# Substitutions in a minibinder against a Casjensviridae DUF7609 protein

The target is a DUF7609 domain-containing protein from Casjensviridae, possibly just one domain of it: MASASTNSSANTAQKTRKKPGSKAALKKHIANPRVRIVEKPRLIFLPGSLNDQLSKLDIGESHARCQRIPLDNGNIAAINNEAQKYFKQQNSILSGGIAKVRGVAEHKSKRFKMERGTYMSASNDAMFAFLTVTRME

The starting design is a 66-residue minibinder: SARRLEALVRRVVPGATELAVSIDGLIVSVRFRDPKGRVYSFKLDAFPEKFEEVVEANVHYFVGTN

Modelled complex:
């Protein structure tokens, strides 16, 4: 066998090298193991996921997340606490997304700026807590 | 709908040009140029029933901070 794997045609005769070192059926199931999908960068992020969306930002473009916090309870301390809880949670999620995107070779040169902010709704019945990620480079 | 969101952006930013809004599942993408020539482009992650409220808030936020 040196591969009696096979031998085929230029490309077909090669198979039988189904064994490069060469071990059999498993090697055949991944017939071109050096061309595994795992090595293709575009398949690292699930389409539509946060990481996918961050990886597709153009320079100057932002991904934003926000939470609406109703003002109807009147408790300013509770409203502020809810906003701070959201900021902490989303800062962790967005920072992790940036790190995962920048961990991929074709994206490692990208740089992102994360900012937080608030906006009072036009009707003054809610505050929005924002976290944004802007691609800078 | 994207048409309702476009109308909303024009209401918040009179004179916006190059306006494009698209919706892909839970993501709303908004791009426009304001009357001063500044270009805004952002993507929002929200449930669809909140799109108008979230788009309005984000347009005010981004335009108001520039």

The site is mostly β-sheet. The binder's third strand pairs with the target through backbone hydrogen bonds at target S62 and A64, with target E61 and R65 offering charged partners alongside. The binder's second helix lies across the sheet, meeting target G117, Y119, F128, F130 and T132, while its second strand reaches Q53 on a target helix.

All structures and binding outcomes here are computational predictions, not measurements.

## 1. A57Y

Binder A57, in the second helix, rests against target Y119 and F128. With A57Y, predicted binding comes out weaker than for the starting design, which is kept.

The mutant cannot be placed reliably on the target, so its contacts are unknown. A likely explanation is that a methyl group fits beside these two target rings, whereas a tyrosine crowds them.

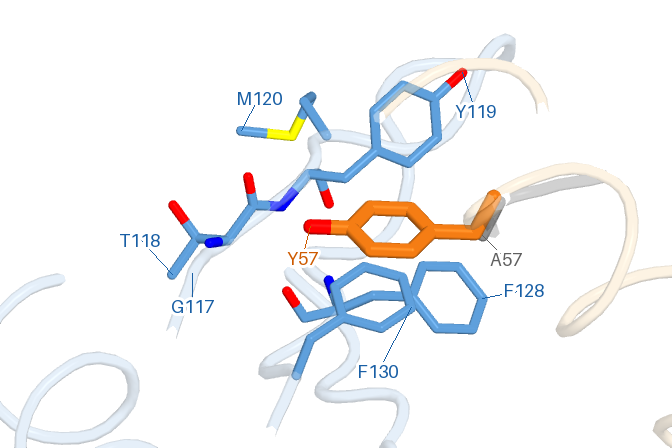
A57Y laid onto the earlier design's pose, with the old side chain gray, the new one orange and target residues, including Y119, F128 and F130, blue. The close-ups each come from a single predicted structure, whose polar contacts are dashed; a bond that most other predictions lack is treated as absent in the text.

## 2. L8A

Binder L8 sits in the first helix and has no consistent contact with the target. With L8A, this binder is predicted to grip the target far better, and it becomes the best design so far.

A8 makes no consistent contact either. Elsewhere, binder K43 loses its salt bridge to target E61, and binder V54 comes away from target C66. These contacts do not explain the gain, which may arise indirectly from how the binder's own fold settles.

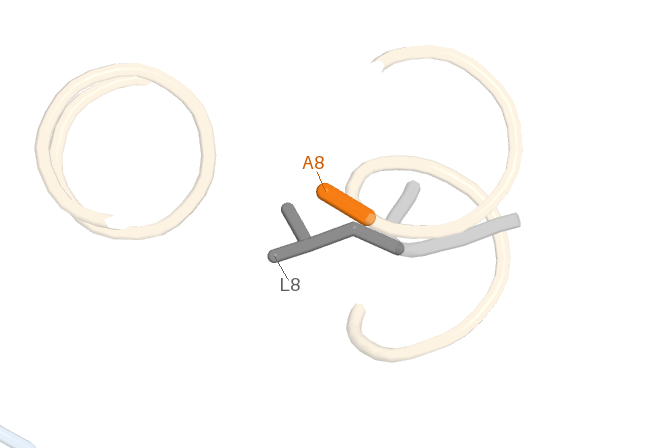
L8A, with no target residue close enough to be drawn.

## 3. E53D

Binder E53, in the second helix, lies against target R68 and F128, forming a salt bridge with R68 while sitting near the like-charged target D125. Built on the L8A design, the E53D mutant is the weaker binder in the prediction and is dropped.

D53 only grazes R68 and F128, although the salt bridge from binder K43 to target E61 returns. Aspartate keeps the charge but is one methylene shorter, so reach probably matters here.

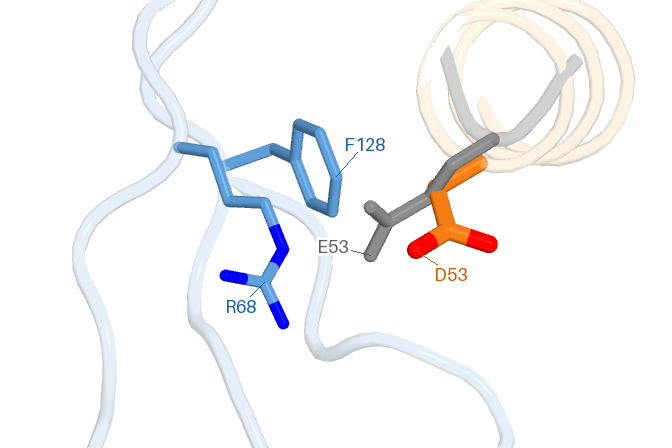
E53D beside target R68 and F128.

## 4. N58L

Binder N58, also in the second helix, touches target F130. For the N58L mutant, the computed strength of binding shrinks, so asparagine stays.

L58 contacts both A64 and F130 of the target, and binder K43, D45 and V54 gain interactions too. However, binder Y61 loses target G117, and binder F62 loses target A64. Leucine may be making its own contacts at the expense of those aromatic neighbours.

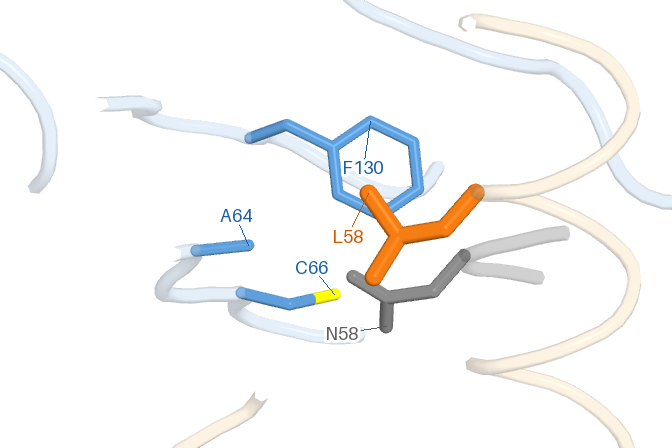
N58L with target A64, C66 and F130.

## 5. Y61I

Binder Y61 extends from the second helix onto target G117 and F130. As far as binding the target goes, Y61I is predicted to be severely detrimental and is not kept.

No dependable arrangement of the complex emerges. Glycine leaves an open patch on a sheet, which a flat ring can cover, and the shorter, branched isoleucine probably cannot do the same.

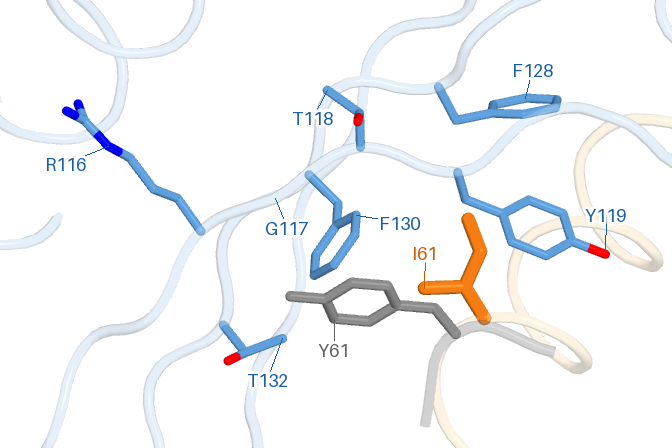
Y61I with target residues including G117, Y119 and F130.

## 6. F62L

Binder F62, in the second helix, sits against target S62, A64 and T132. With F62L, modelled binding comes out far weaker than for the best design so far, which remains L8A.

L62 has no lasting contact with the target, and binder K43 also parts from target E61. Leucine is still hydrophobic, but it seems to lack the reach and breadth to cover these small target side chains.

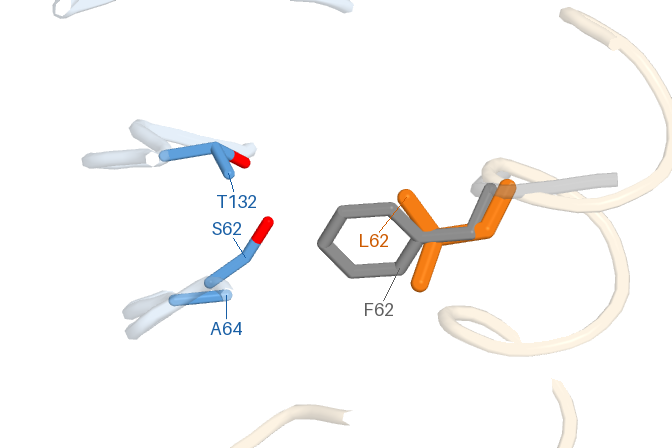
F62L with target S62, A64 and T132.

## 7. I27T

Binder I27, in the second strand, leans on target Q53. With I27T, this binder is expected to grip the target far worse, so isoleucine is retained.

T27 does not stay in contact with the target, and binder E53 no longer lies along target R68. Threonine keeps the β-branching but is smaller and more polar, suggesting that Q53 needs a larger nonpolar surface to rest against.

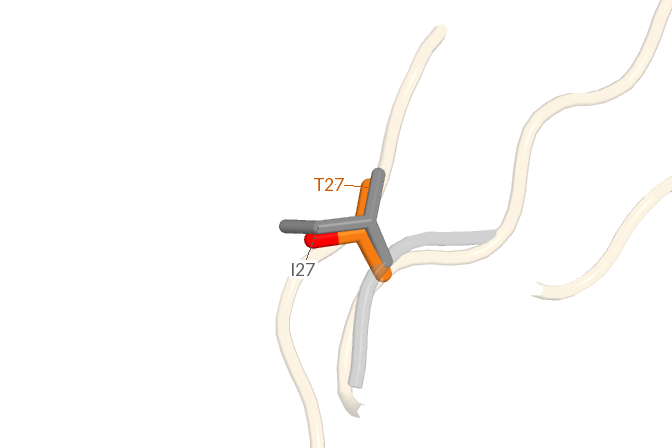
I27T with the old binder laid onto the new pose and no target residue close enough to be drawn.

## 8. F42L

Binder F42 belongs to the pairing strand and contacts target S62. Made from the best design so far, the F42L mutant is predicted to be much the weaker binder and is set aside.

Its position on the target is too uncertain to read contacts from. The ring may both cover S62 and brace the binder's strand for pairing, in a way the smaller leucine cannot.

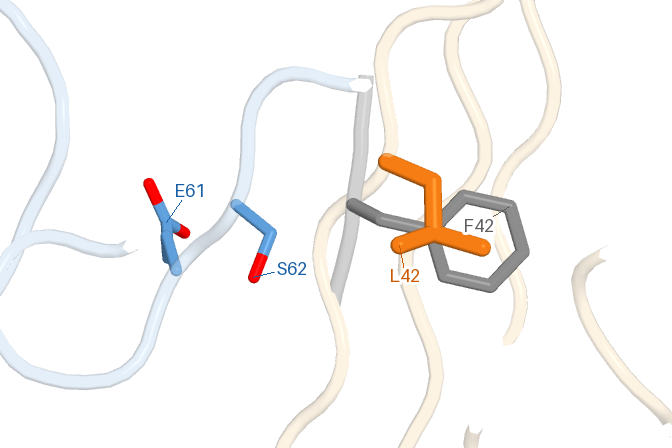
F42L beside target E61 and S62.

## 9. F62D

This substitution puts aspartate in place of the binder ring that covers target S62, A64 and T132. For the F62D mutant, the predicted strength of binding shrinks sharply, and F62 stays.

There is no trustworthy model of the bound state. Aspartate removes the ring and would bring a charge onto an uncharged patch, where shedding its water is probably costly.

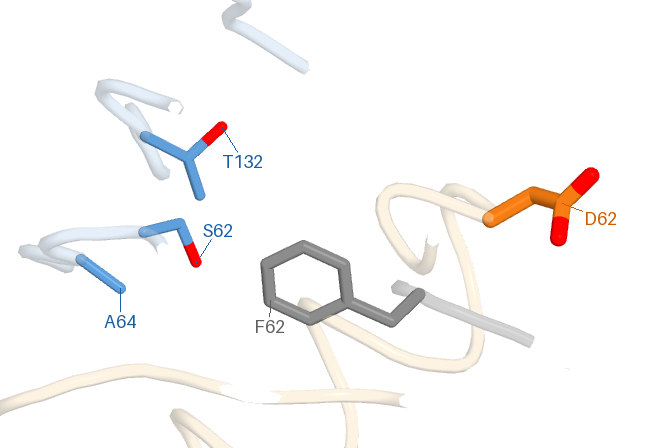
F62D with target S62, A64 and T132.

## 10. S41A

Binder S41, in the pairing strand, hydrogen-bonds to target E61 and pairs through its backbone with target S62. For binding the target, S41A is computed to be beneficial, making L8A/S41A the best design so far.

A41 keeps the backbone bond and now nestles against E61, while binder E53 loses its packing against target R68. The serine's hydrogen bond may have been worth little in competition with water, so that a simple methyl contact serves better.

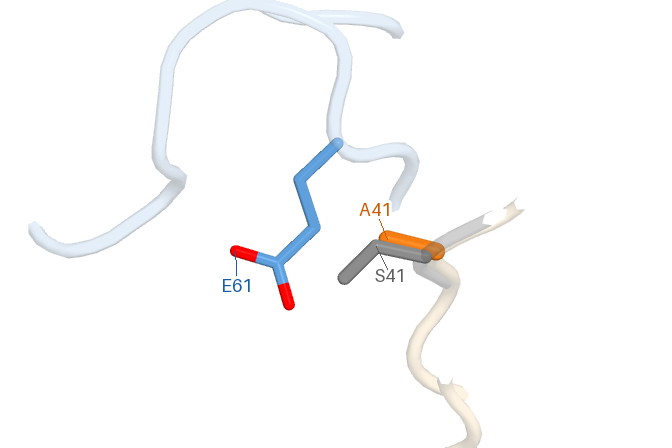
S41A beside target E61.

## 11. F62I

In the L8A/S41A design, binder F62 still covers target S62, A64 and T132. With F62I, predicted binding comes out far weaker than for that design, and the substitution is discarded.

I62 only brushes S62, and the binder shifts. Binder L44 and D45 gain contacts with target A64, but binder Y61 loses target T118 and Y119, and binder K50 approaches the like-charged target R68. Together with leucine and aspartate, this suggests that position 62 depends on the ring's size and shape as well as its hydrophobicity.

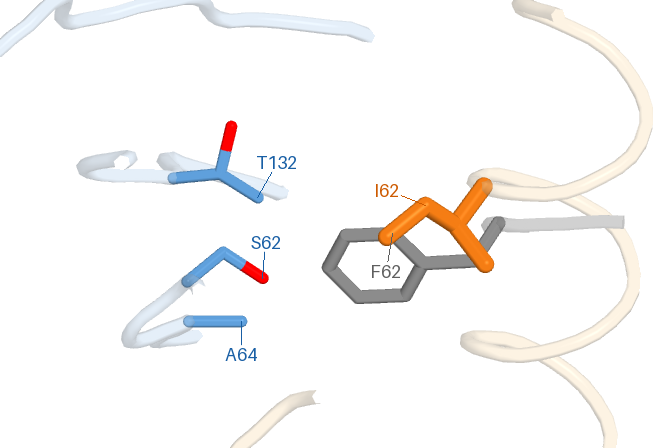
F62I with target S62, A64 and T132.

## 12. Y61M

Binder Y61 now spreads over target G117, T118, Y119 and F130. With Y61M, this binder grips the target far worse in the model, so tyrosine stays.

M61 touches F130 and T132 of the target in a shifted complex. Binder H60 gains a hydrogen bond to target Y119, while binder A41 and K43 leave target E61. Like isoleucine, methionine probably cannot replace the broad, flat face that seats this helix.

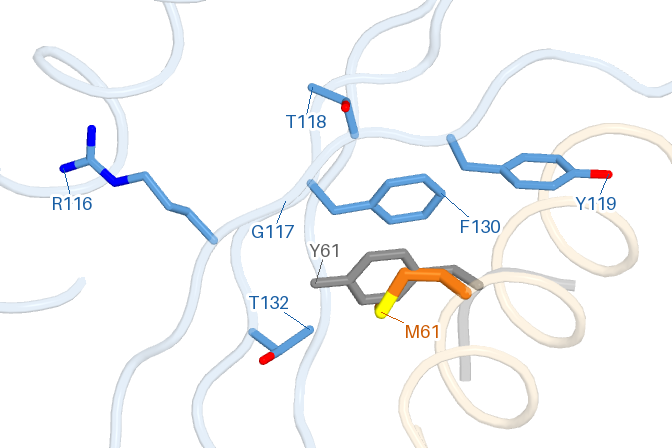
Y61M with target residues including G117, Y119, F130 and T132.

## 13. L44F

Binder L44, in the pairing strand, makes only glancing contact with target A64. Built from the best design so far, the L44F mutant is predicted to be the stronger binder, and L8A/S41A/L44F is carried forward.

F44 settles against A64. Binder K50 and E53 both gain packing against target R68, although for K50 this brings two positive charges together. Fuller coverage of A64 could contribute, as could phenylalanine's somewhat greater preference for β-strands.

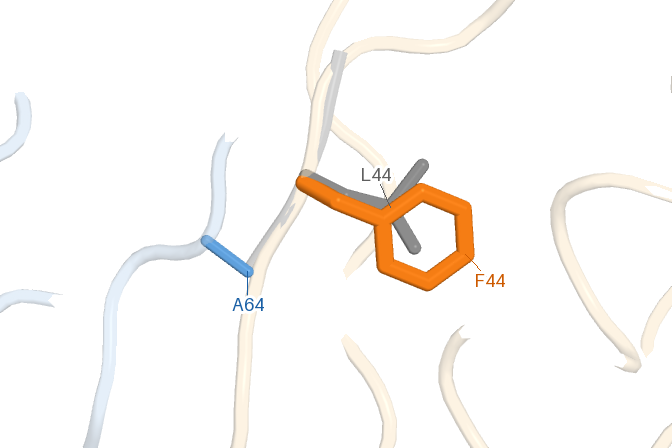
L44F beside target A64.

## 14. F44V

Valine now replaces binder F44, which rests on target A64. As far as predicted binding goes, F44V is about neutral, and the best design so far keeps F44.

V44 hardly reaches A64, and the packing of binder K50 and E53 against target R68 disappears, along with the close approach of like charges. Those contacts therefore cannot readily explain phenylalanine's advantage over leucine. Valine and phenylalanine both suit β-strands, so support for the pairing strand may be the better explanation.

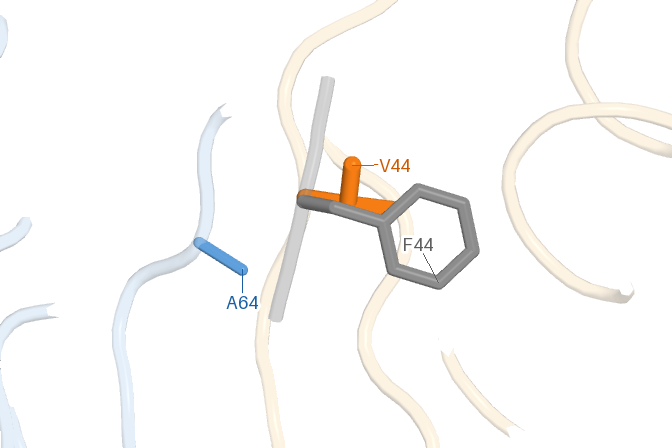
F44V beside target A64.

## 15. I27Y

Binder I27 still meets target Q53 from the second strand. With I27Y, computed binding comes out about equal to the best design so far, which is unchanged.

Y27 keeps the Q53 contact and adds both packing and a hydrogen bond with target H63. Binder R31 also forms a salt bridge to target E61. Isoleucine and tyrosine presumably both supply the nonpolar surface that threonine lacks, while the added polar interactions may only repay the cost of displacing water.

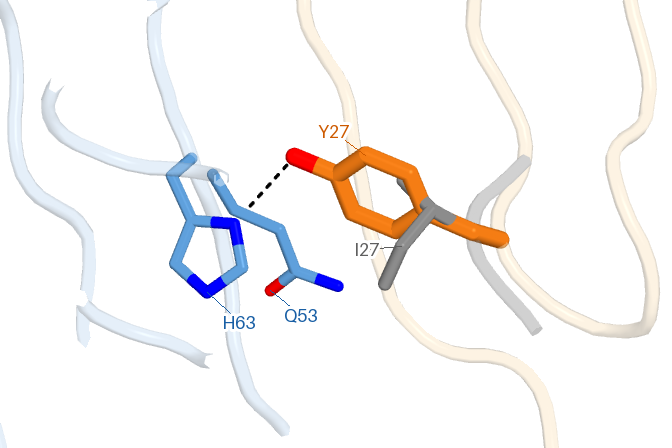
I27Y with target Q53 and H63.

## 16. A41Y

Binder A41 touches target E61 and shares a backbone hydrogen bond with target S62. For the A41Y mutant, the expected strength of binding falls steeply, so alanine is kept.

Y41 pairs with the target backbone at S62 and A64, but its side chain goes to target Q53, lying against it and forming a hydrogen bond. Binder I27 loses Q53, binder F42 loses S62 and binder K43 loses E61. The bulky ring appears to take its neighbour's partner and disturb the packing along the strand.

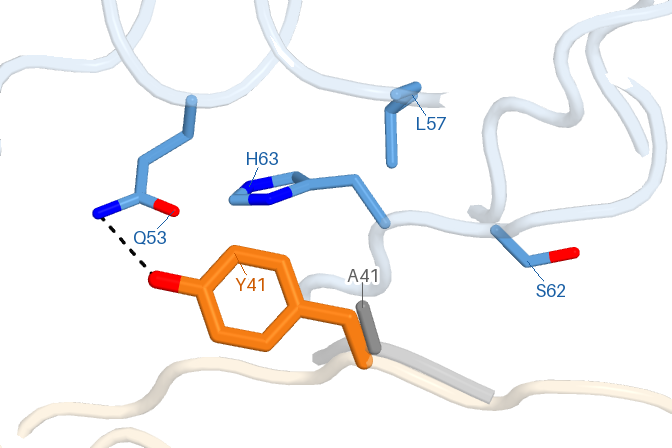
A41Y with target Q53, L57, S62 and H63, the old binder laid onto the new pose.

## 17. A41Q

Here glutamine replaces binder A41, next to target E61 and paired with target S62. For binding the target, A41Q is predicted to be roughly neutral, and it is not carried forward.

Q41 preserves both interactions and adds a hydrogen bond to target D58. Position 41 thus need not be tiny: a flexible side chain seems acceptable if it still lies against E61 and leaves its neighbours in place.

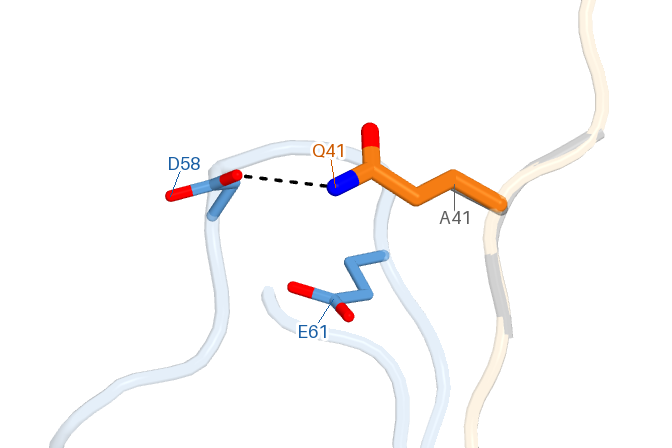
A41Q with target D58 and E61.

## 18. A57S

Binder A57 still faces target Y119 and F128 from the second helix. With A57S, this binder is predicted to grip the target far worse, and alanine stays.

The mutant yields no reliable bound structure. Serine adds only a hydroxyl, but burying it against aromatic rings is probably unfavourable, and serine is also a poorer helix former. Taken with A57Y, this points to a position that needs to be both small and nonpolar.

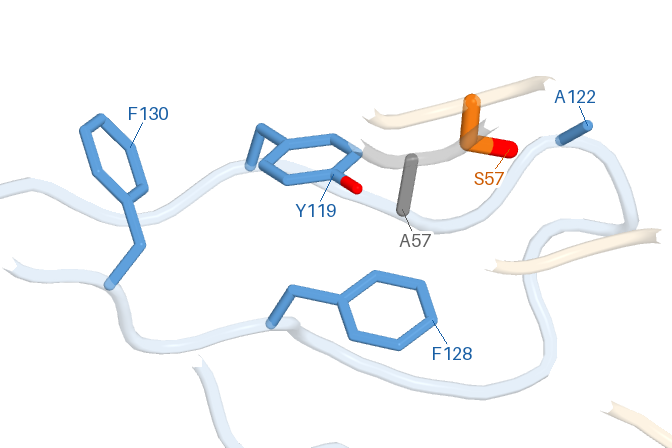
A57S with target Y119, A122, F128 and F130.

## What this target wants from a binder

The best design overall is L8A/S41A/L44F. It has a confidently modelled interface and is predicted to bind far better than the start.

Its sequence is: SARRLEAAVRRVVPGATELAVSIDGLIVSVRFRDPKGRVYAFKFDAFPEKFEEVVEANVHYFVGTN

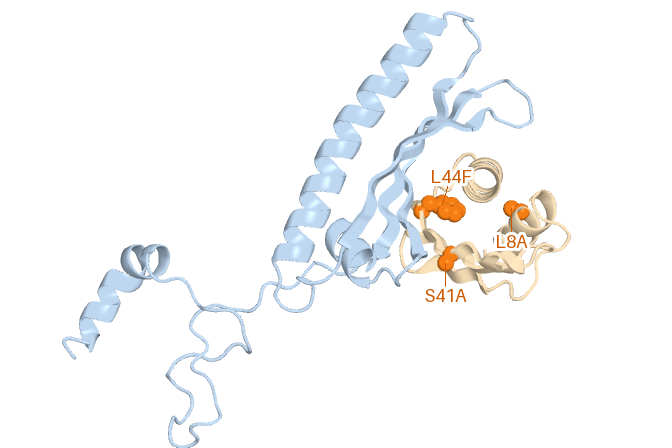
The whole final complex, with the target pale blue, the binder pale orange and the side chains that differ from the start as orange spheres.

The predictions favor a binder strand paired with the target backbone at S62 and A64. Along that strand, they prefer alanine or glutamine at 41 against target E61, phenylalanine at 42, and phenylalanine or valine at 44. Nearby, binder position 27 needs a sizeable side chain, such as isoleucine or tyrosine, against target Q53.

On the binder helix that crosses the sheet, they favor alanine at 57 against target Y119 and F128, tyrosine at 61 over target G117 and F130, and phenylalanine at 62 over target S62, A64 and T132. Broadly, a small side chain faces the target's rings, and rings cover its small residues. Binder E53 has the length to reach target R68, and asparagine is preferred to leucine at 58. Away from the interface, alanine is strongly preferred to leucine at binder position 8, for reasons the contacts do not reveal.

The predictions argue against replacing the binder's rings at 42, 61 or 62 with nonaromatic side chains, adding bulk or polarity at 57, shortening 27 or 53, or putting tyrosine at 41. They also give little reason to chase hydrogen bonds for their own sake, since the extra ones at 27 and 41 bring no predicted gain.